# Designing a minibinder for a Nitrososphaera protein

The target is the muconolactone isomerase domain-containing protein from Nitrososphaera.

Target sequence: MGAHLSCMLYLVIDAVKLEFVSPDLAVAQMKMLQQTFSIYRELKEQGKLKFAYAFADSPGGIMVLDVASNEELQQTLFLLPSMPLVNRTVRPLTEIKQVEDLITELESIVSSMPRTPGEKKPPSS

Starting binder: MLREMIISLKANKKALEAETDPKKAQKLAKRAVEALENIFVIEKADPELKEAIKEFERRLPEVKTVPELIELVKELIGVVERVLRRKEARQ

The predicted pose of the binder on its target:
């Protein structure tokens, strides 16, 4: 399997809004969810779905998608039959290492700032 | 729900336009009509939509090429858009 060359990770949080007005409605909604899970398996095979988990305490779940662009993200999500059944939140992700590197850079900048009279000297690390 | 289905059908058509394998394209097109059938149950939709779903299902096994599948999905999108406009005009 060739490497997936995407560079954008997205957390997708789906809260399911099921309404059981009648048995036929309930069955139709369940079939749409089952079809959605079939598509998840295909996305995993393509390297585009990194993982997915259901909420333990409520209907819904999360997935992490690895795609090349916002356009690809929308195309992928719009193909899911679950789209009309969920309230969806999307968050872009980055590696924690990038946050750690930023913090280190900010600490260095603060340590190198010119001192004014009466200010305490920063402790050496 | 019909607005979300139009969006989904357009995404399906775009996926078909990128697909080269007629068997995979058949699977994509079938997936679209199966989703729309479930929406029809939920929405209690217009008789024109019911007939369009039946016609799509009748024609689907006989269509062997990707360009023909794209045209079928395009026709279905047109019907759903017409039904949506009719429902909105009643408001």
């Amino acid at each position: 399997m060739g490497a997936h060359l995407s560079c954008m990770l997205y957390l997708v949080i789906d809260a399911v809004k099921l309404e059981f007005v009648s048995p036929d409605l309930a069955v139709a909604q369940m079939k749409m969810l089952q079809q959605t899970f079939s598509i998840y398996r295909e996305l995993k095979e393509q390297g585009k779905l990194k993982f997915a988990y259901a909420f333990a305490d409520s209907p819904g779940g999360i997935m992490v998608l690895d795609v090349a662009s916002n356009e690809e993200l929308q195309q992928t999500l719009f193909l899911l039959p679950s789209m009309p059944l969920v309230n969806r939140t999307v968050r872009p992700l980055t590696e924690i290492k990038q946050v750690e590197d930023l913090i280190t850079e900010l600490e260095s900048i603060v340590s190198s700032m010119p001192r004014t009279p009466g200010e305490k000297k920063p402790p050496s690390s | 729900m019909l607005r979300e289905m139009i969006i989904s059908l357009k995404a399906n058509k775009k996926a078909l336009e990128a697909e080269t394998d007629p068997k995979k394209a058949q699977k994509l097109a079938k997936r679209a009509v199966e989703a729309l059938e479930n929406i029809f149950v939920i929405e209690k939709a217009d008789p024109e939509l019911k007939e369009a779903i039946k016609e799509f299902e009748r024609r689907l096994p006989e269509v062997k090429t990707v360009p023909e599948l794209i045209e079928l999905v395009k026709e279905l999108i047109g019907v759903v858009e017409r039904v949506l406009r009719r429902k909105e005009a009643r408001q």

Every structure and binding effect described here is a computed prediction, not a measurement.

## 1. S8N

Binder S8, in helix 1, hydrogen-bonds to the backbone of target F78. What happens to binding in the S8N variant?

Prediction: It likely goes up, making this the running best. The longer amide side chain bonds to the backbone of target L79 as well as F78, probably anchoring the helix better. Binder A35 also gains contact with target P81.

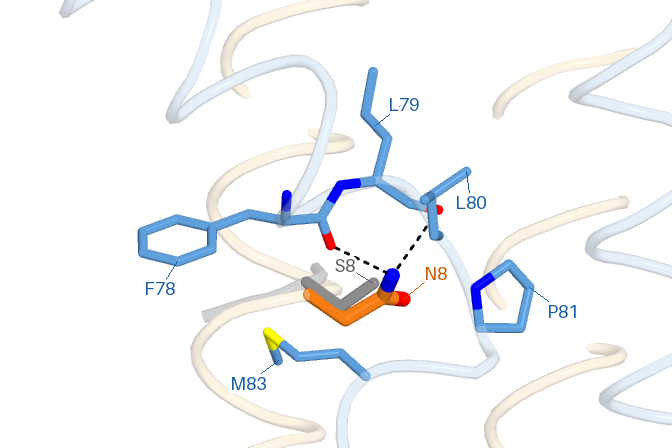
S8N beside target F78 and L79, with the old side chain gray, the new one orange and target residues blue. Each close-up shows one of several predicted models, with close polar atoms joined by dashes; only those that persist from model to model count as bonds in the text.

## 2. A15H and V41L

Binder A15 touches target L79, while binder V41, in helix 2, meets target D24 and A28. Is A15H/V41L a gain-of-affinity pair?

Prediction: No, it reduces affinity. Histidine keeps the L79 contact, but leucine loses D24, and binder K27 loses its salt bridge to target E42. One or both larger side chains may fit poorly.

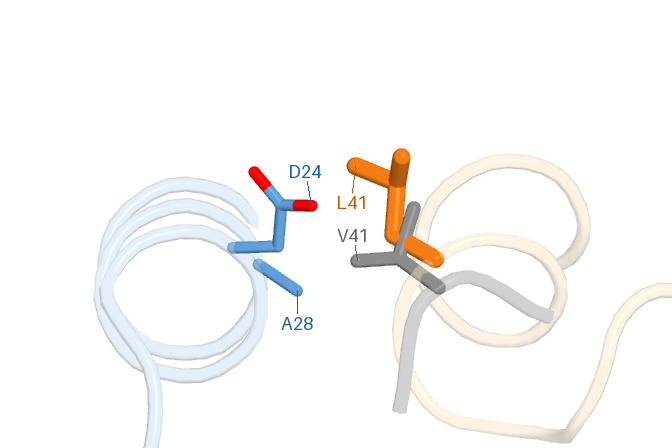
V41L with target D24 and A28.

## 3. E4L and R31L

Binder E4 rests against target M83 and P84. Binder R31 touches target I39 and forms a salt bridge with E42. What is the expected binding outcome of E4L/R31L?

Prediction: Probably greatly diminished binding. The leucines preserve local packing, but the salt bridge disappears, which may explain part of the drop. Target L79 also loses contact with binder A11 and A15, and target P81 with binder A35.

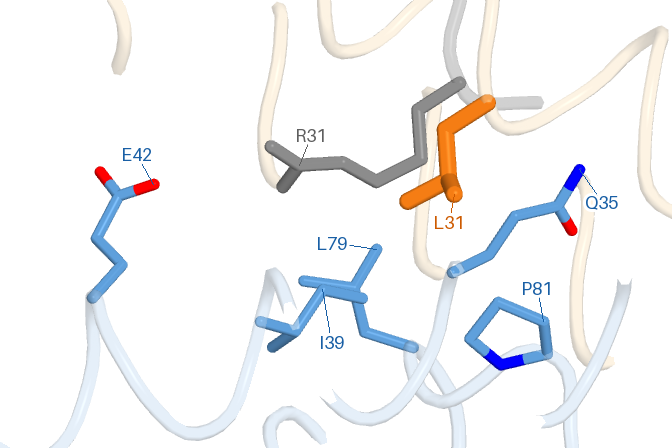
R31L near target I39 and E42.

## 4. R31V and N38W

Binder R31 pairs with target E42, and binder N38 lies against target A28 and M32. What happens to binding with R31V/N38W?

Prediction: It likely goes down. Valine touches target P81 instead of I39 and E42. Tryptophan additionally reaches target P84 and L85, but binder A35, I39 and V41 lose contacts, suggesting that helix 2 sits less snugly.

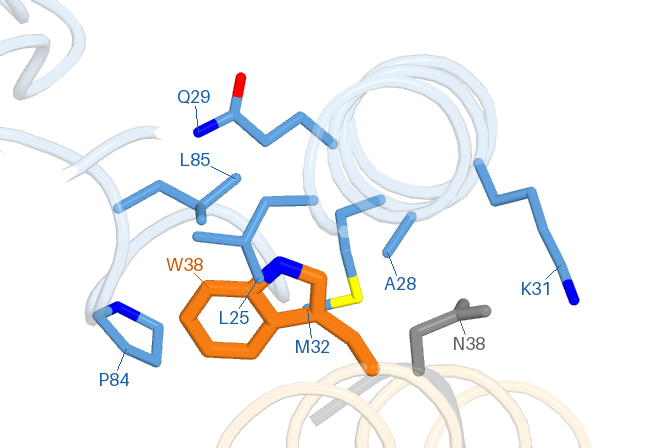
N38W among target A28, M32, P84 and L85.

## 5. A15L and I42R

Binder A15 contacts target L79, and binder I42 nestles against target L25 and A28. Does A15L/I42R raise affinity?

Prediction: No, affinity falls. Leucine retains L79 and arginine retains L25, but binder positions 38 and 42 both lose target A28. A charged side chain may suit this nonpolar patch poorly, although neither mutation is tested alone.

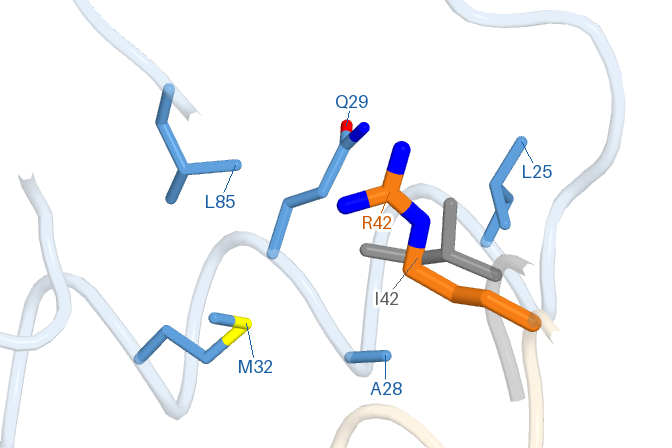
I42R beside target L25 and A28.

## 6. M5I

Binder M5 only grazes target M32. What is the expected binding outcome of M5I?

Prediction: Probably diminished binding. Isoleucine makes no lasting target contact, and binder N38 trades contact with target A28 for a hydrogen bond to Q35. These contacts do not clearly explain the decline.

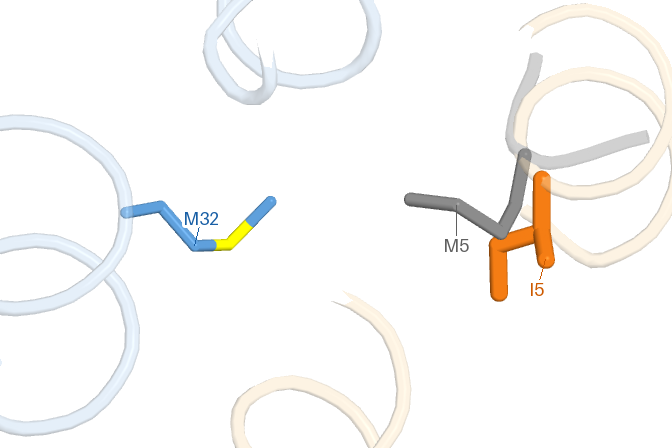
M5I with target M32.

## 7. N8F and N12D

Binder N8 bonds to the backbone of target F78 and L79, while binder N12 brushes L79. What happens to binding with N8F/N12D?

Prediction: It likely goes down. Phenylalanine lies against target L79 and P81 but cannot supply the hydrogen bonds, a plausible cost. Aspartate still only brushes L79, and binder A15 loses contact with that residue.

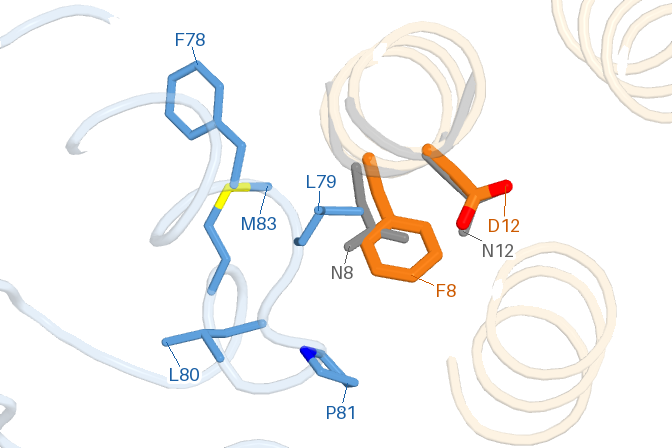
N8F and N12D near target F78, L79 and P81.

## 8. M1F and E4I

Binder M1, at the chain's start, touches target P84, and binder E4 touches target M83 and P84. Is M1F/E4I a gain-of-affinity pair?

Prediction: No, it sharply reduces affinity. Both replacements keep the same partners, so the contacts leave the loss unexplained. Design 3 also puts a hydrophobic residue at position 4, but neither design isolates that change.

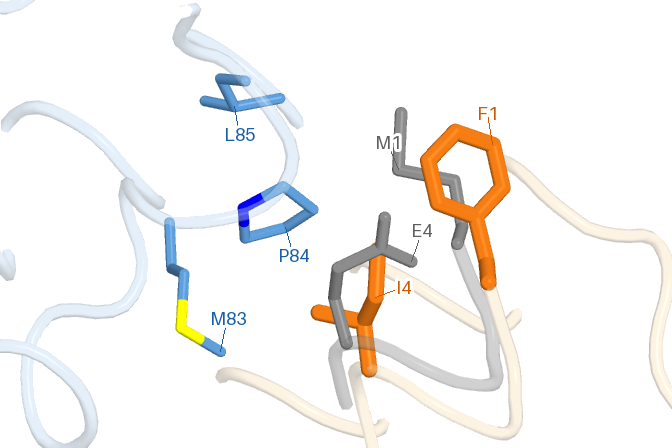
M1F and E4I beside target M83 and P84.

## 9. N8Y and I39N

Binder N8 holds the target backbone at F78 and L79, and binder I39 leans on target M32. What is the expected binding outcome of N8Y/I39N?

Prediction: Probably much weaker binding. The binder cannot be placed reliably, so its new contacts are unknown. Swapping the amide for a bulky ring, or making a packing residue polar, could each contribute.

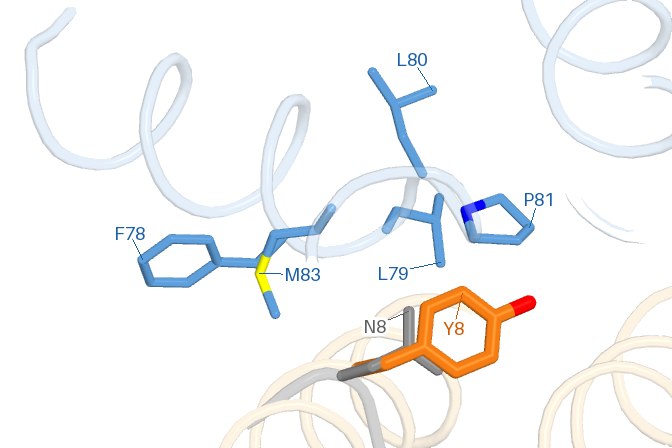
N8Y with target F78, L79 and P81.

## 10. N8K and N12D

Binder N8 hydrogen-bonds to target F78 and L79, whereas binder N12 scarcely reaches L79. What happens to binding with N8K/N12D?

Prediction: It likely drops steeply. Lysine keeps the L79 backbone bond and lies along target L79, L80 and P81, but loses the F78 bond. Aspartate stays marginal, and binder A35 loses target P81. The extra packing apparently cannot compensate.

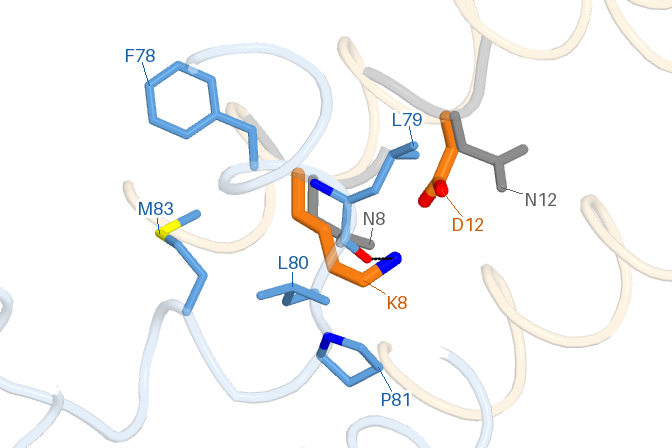
N8K and N12D near target F78, L79, L80 and P81.

## 11. A15S and A35L

Binder A15 touches target L79, and binder A35, in helix 2, touches target P81. Is A15S/A35L a gain-of-affinity pair?

Prediction: Yes, affinity improves, and both mutations join S8N in the running best. Serine exchanges L79 packing for a hydrogen bond to target Q75. Leucine spans target M32 and P81, plausibly filling hydrophobic space that alanine leaves open. Either change could contribute.

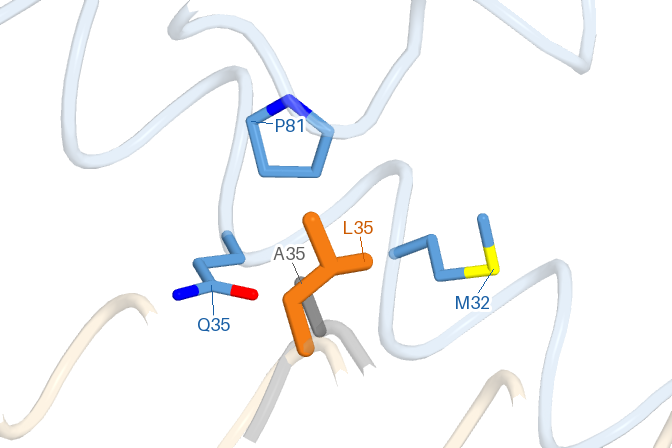
A35L with target M32, Q35 and P81.

## 12. A45Y and L69V

Neither binder A45, in a loop, nor binder L69, in helix 4, consistently touches the target. What is the expected binding outcome of A45Y/L69V?

Prediction: Probably improved binding, and both mutations enter the running best. Tyrosine hydrogen-bonds to target D24, while valine remains out of contact. The new bond may extend the interface, though an indirect effect of L69V is also possible.

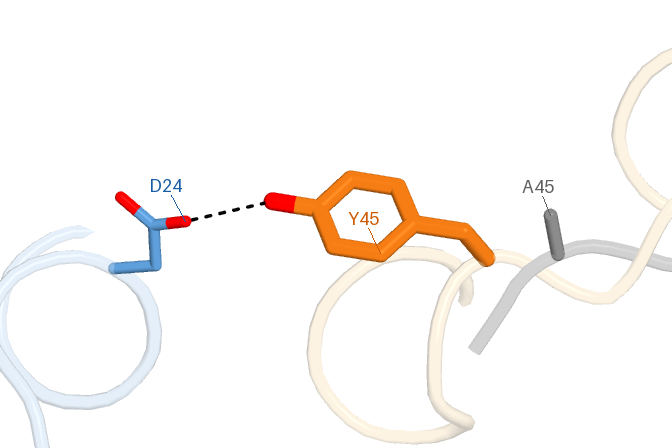
A45Y beside target D24.

## 13. L35A

Binder L35 bridges target M32 and P81. What happens to binding when L35A restores alanine?

Prediction: It likely falls sharply. Alanine keeps only P81. Binder I39 picks up target M32, but binder Y45 loses its bond to target D24. This isolated reversal supports leucine's importance, perhaps for both filling space and positioning the binder.

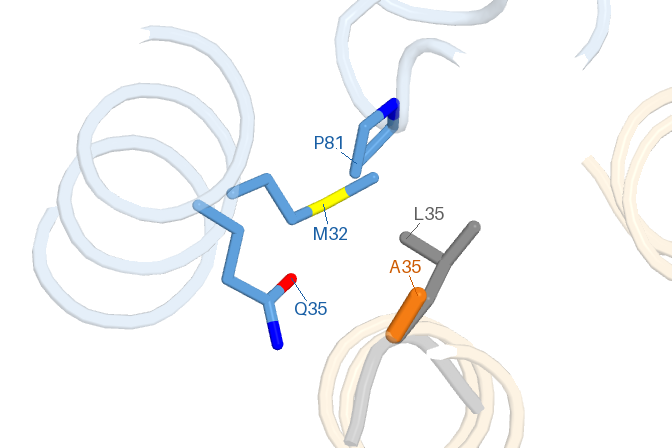
L35A near target M32 and P81.

## 14. N8K and K14S

Binder N8 bonds to the target backbone at F78 and L79. Binder K14 forms a salt bridge with target E71 and touches Q75. Does N8K/K14S raise affinity?

Prediction: No, it greatly reduces affinity. No dependable bound arrangement emerges. Lysine may disrupt backbone bonding, as in design 10, and serine lacks the charge needed for the salt bridge.

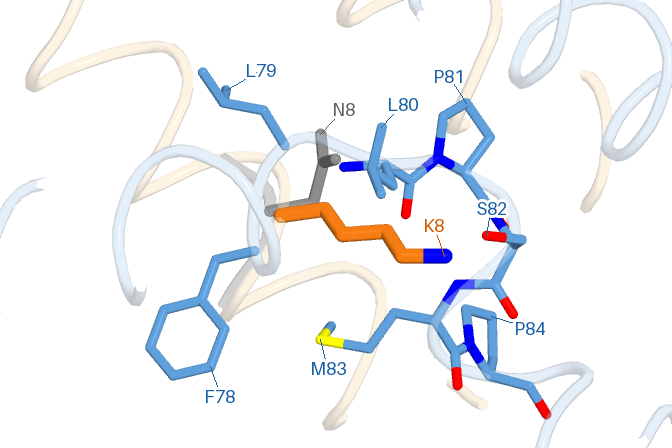
N8K laid onto the running best's pose, near target F78 and L79.

## 15. R31M

Binder R31 pairs with target E42, touches target I39 and hydrogen-bonds through its backbone to target Q35. What is the expected binding outcome of R31M?

Prediction: Probably diminished binding. Methionine preserves the packing and backbone bond, losing only the salt bridge. This suggests that arginine's positive charge matters, consistent with the leucine and valine variants.

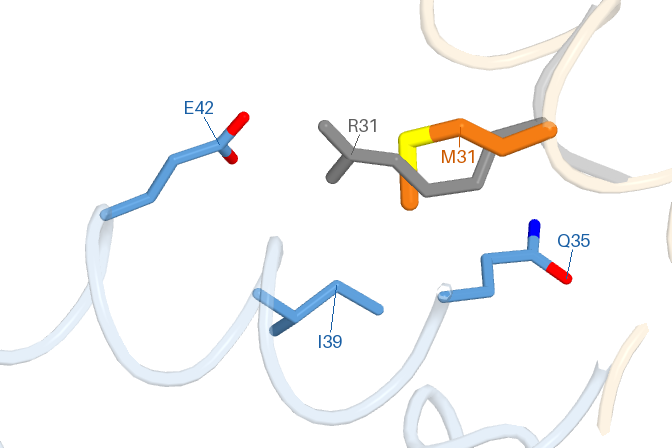
R31M with target Q35, I39 and E42.

## 16. S15A and L35A

Binder S15 hydrogen-bonds to target Q75, and binder L35 contacts target M32 and P81. What happens to binding with S15A/L35A?

Prediction: It likely goes down substantially. Binder A15 merely skims target Q75 and L79, and binder A35 keeps only P81. Again, binder I39 gains target M32 while binder Y45 loses target D24. Because L35A alone causes a large predicted loss, serine's contribution remains unresolved.

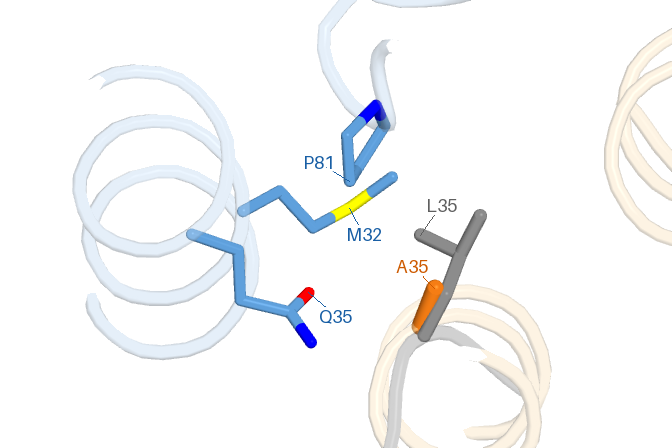
L35A beside target M32, Q35 and P81.

## 17. N8H and L35A

Binder N8 bonds to target F78 and L79, and binder L35 sits against target M32 and P81. Is N8H/L35A a gain-of-affinity pair?

Prediction: No, affinity is far lower. Histidine touches L79 and P81 but bonds only to F78. Alanine loses M32, and binder Y45 loses target D24. Binder N12, E34 and I39 gain interactions with target L79, Q35 and M32, respectively, apparently too little to offset the missing leucine.

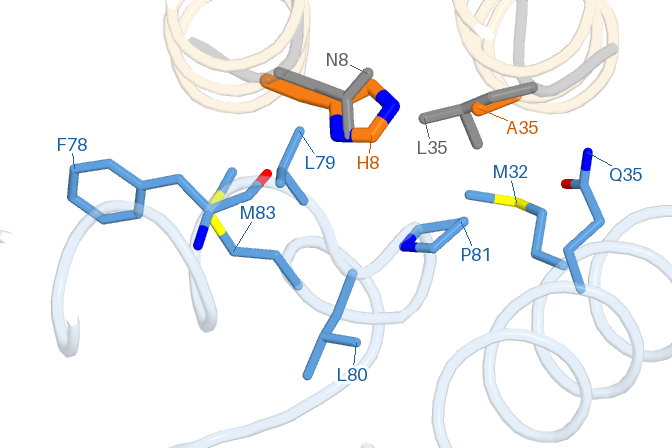
N8H and L35A among target M32, F78, L79 and P81.

## What does this target want from a binder?

The best design overall carries S8N, A15S, A35L, A45Y and L69V. It is predicted to bind far better than the starting binder, with a confidently modelled interface.

Final binder: MLREMIINLKANKKSLEAETDPKKAQKLAKRAVELLENIFVIEKYDPELKEAIKEFERRLPEVKTVPEVIELVKELIGVVERVLRRKEARQ

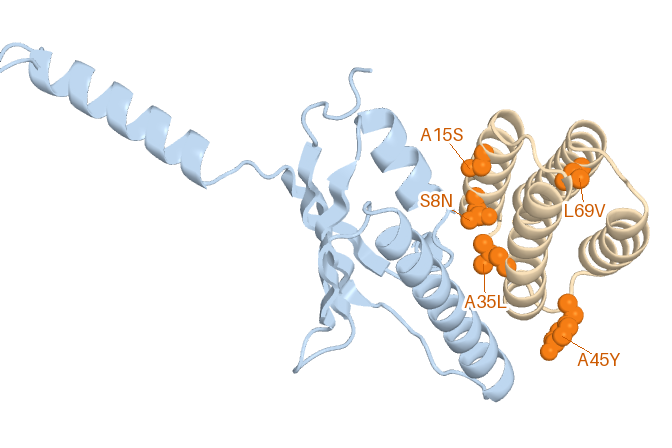
The final complex, with the target pale blue, the binder pale orange and side chains that differ from the start as orange spheres.

The predictions most clearly favor asparagine at binder position 8 for the target's F78 and L79 backbone, leucine at 35 between target M32 and P81, and positively charged arginine at 31 opposite target E42.

With less certainty, because these positions change only in pairs, they favor hydrogen-bonding hydroxyls at binder 15 and 45 for target Q75 and D24, and lysine at 14 for target E71. They also favor keeping binder M1 and E4 by target P84, and nonpolar binder V41 and I42 by target A28.

The predictions discourage shrinking binder L35, neutralizing binder R31 or replacing binder M5 with isoleucine. Designs with an aromatic residue or lysine at position 8, or a hydrophobic residue at 4, also fare poorly. Added packing appears most useful when it preserves the hydrogen bonds and salt bridges already in place.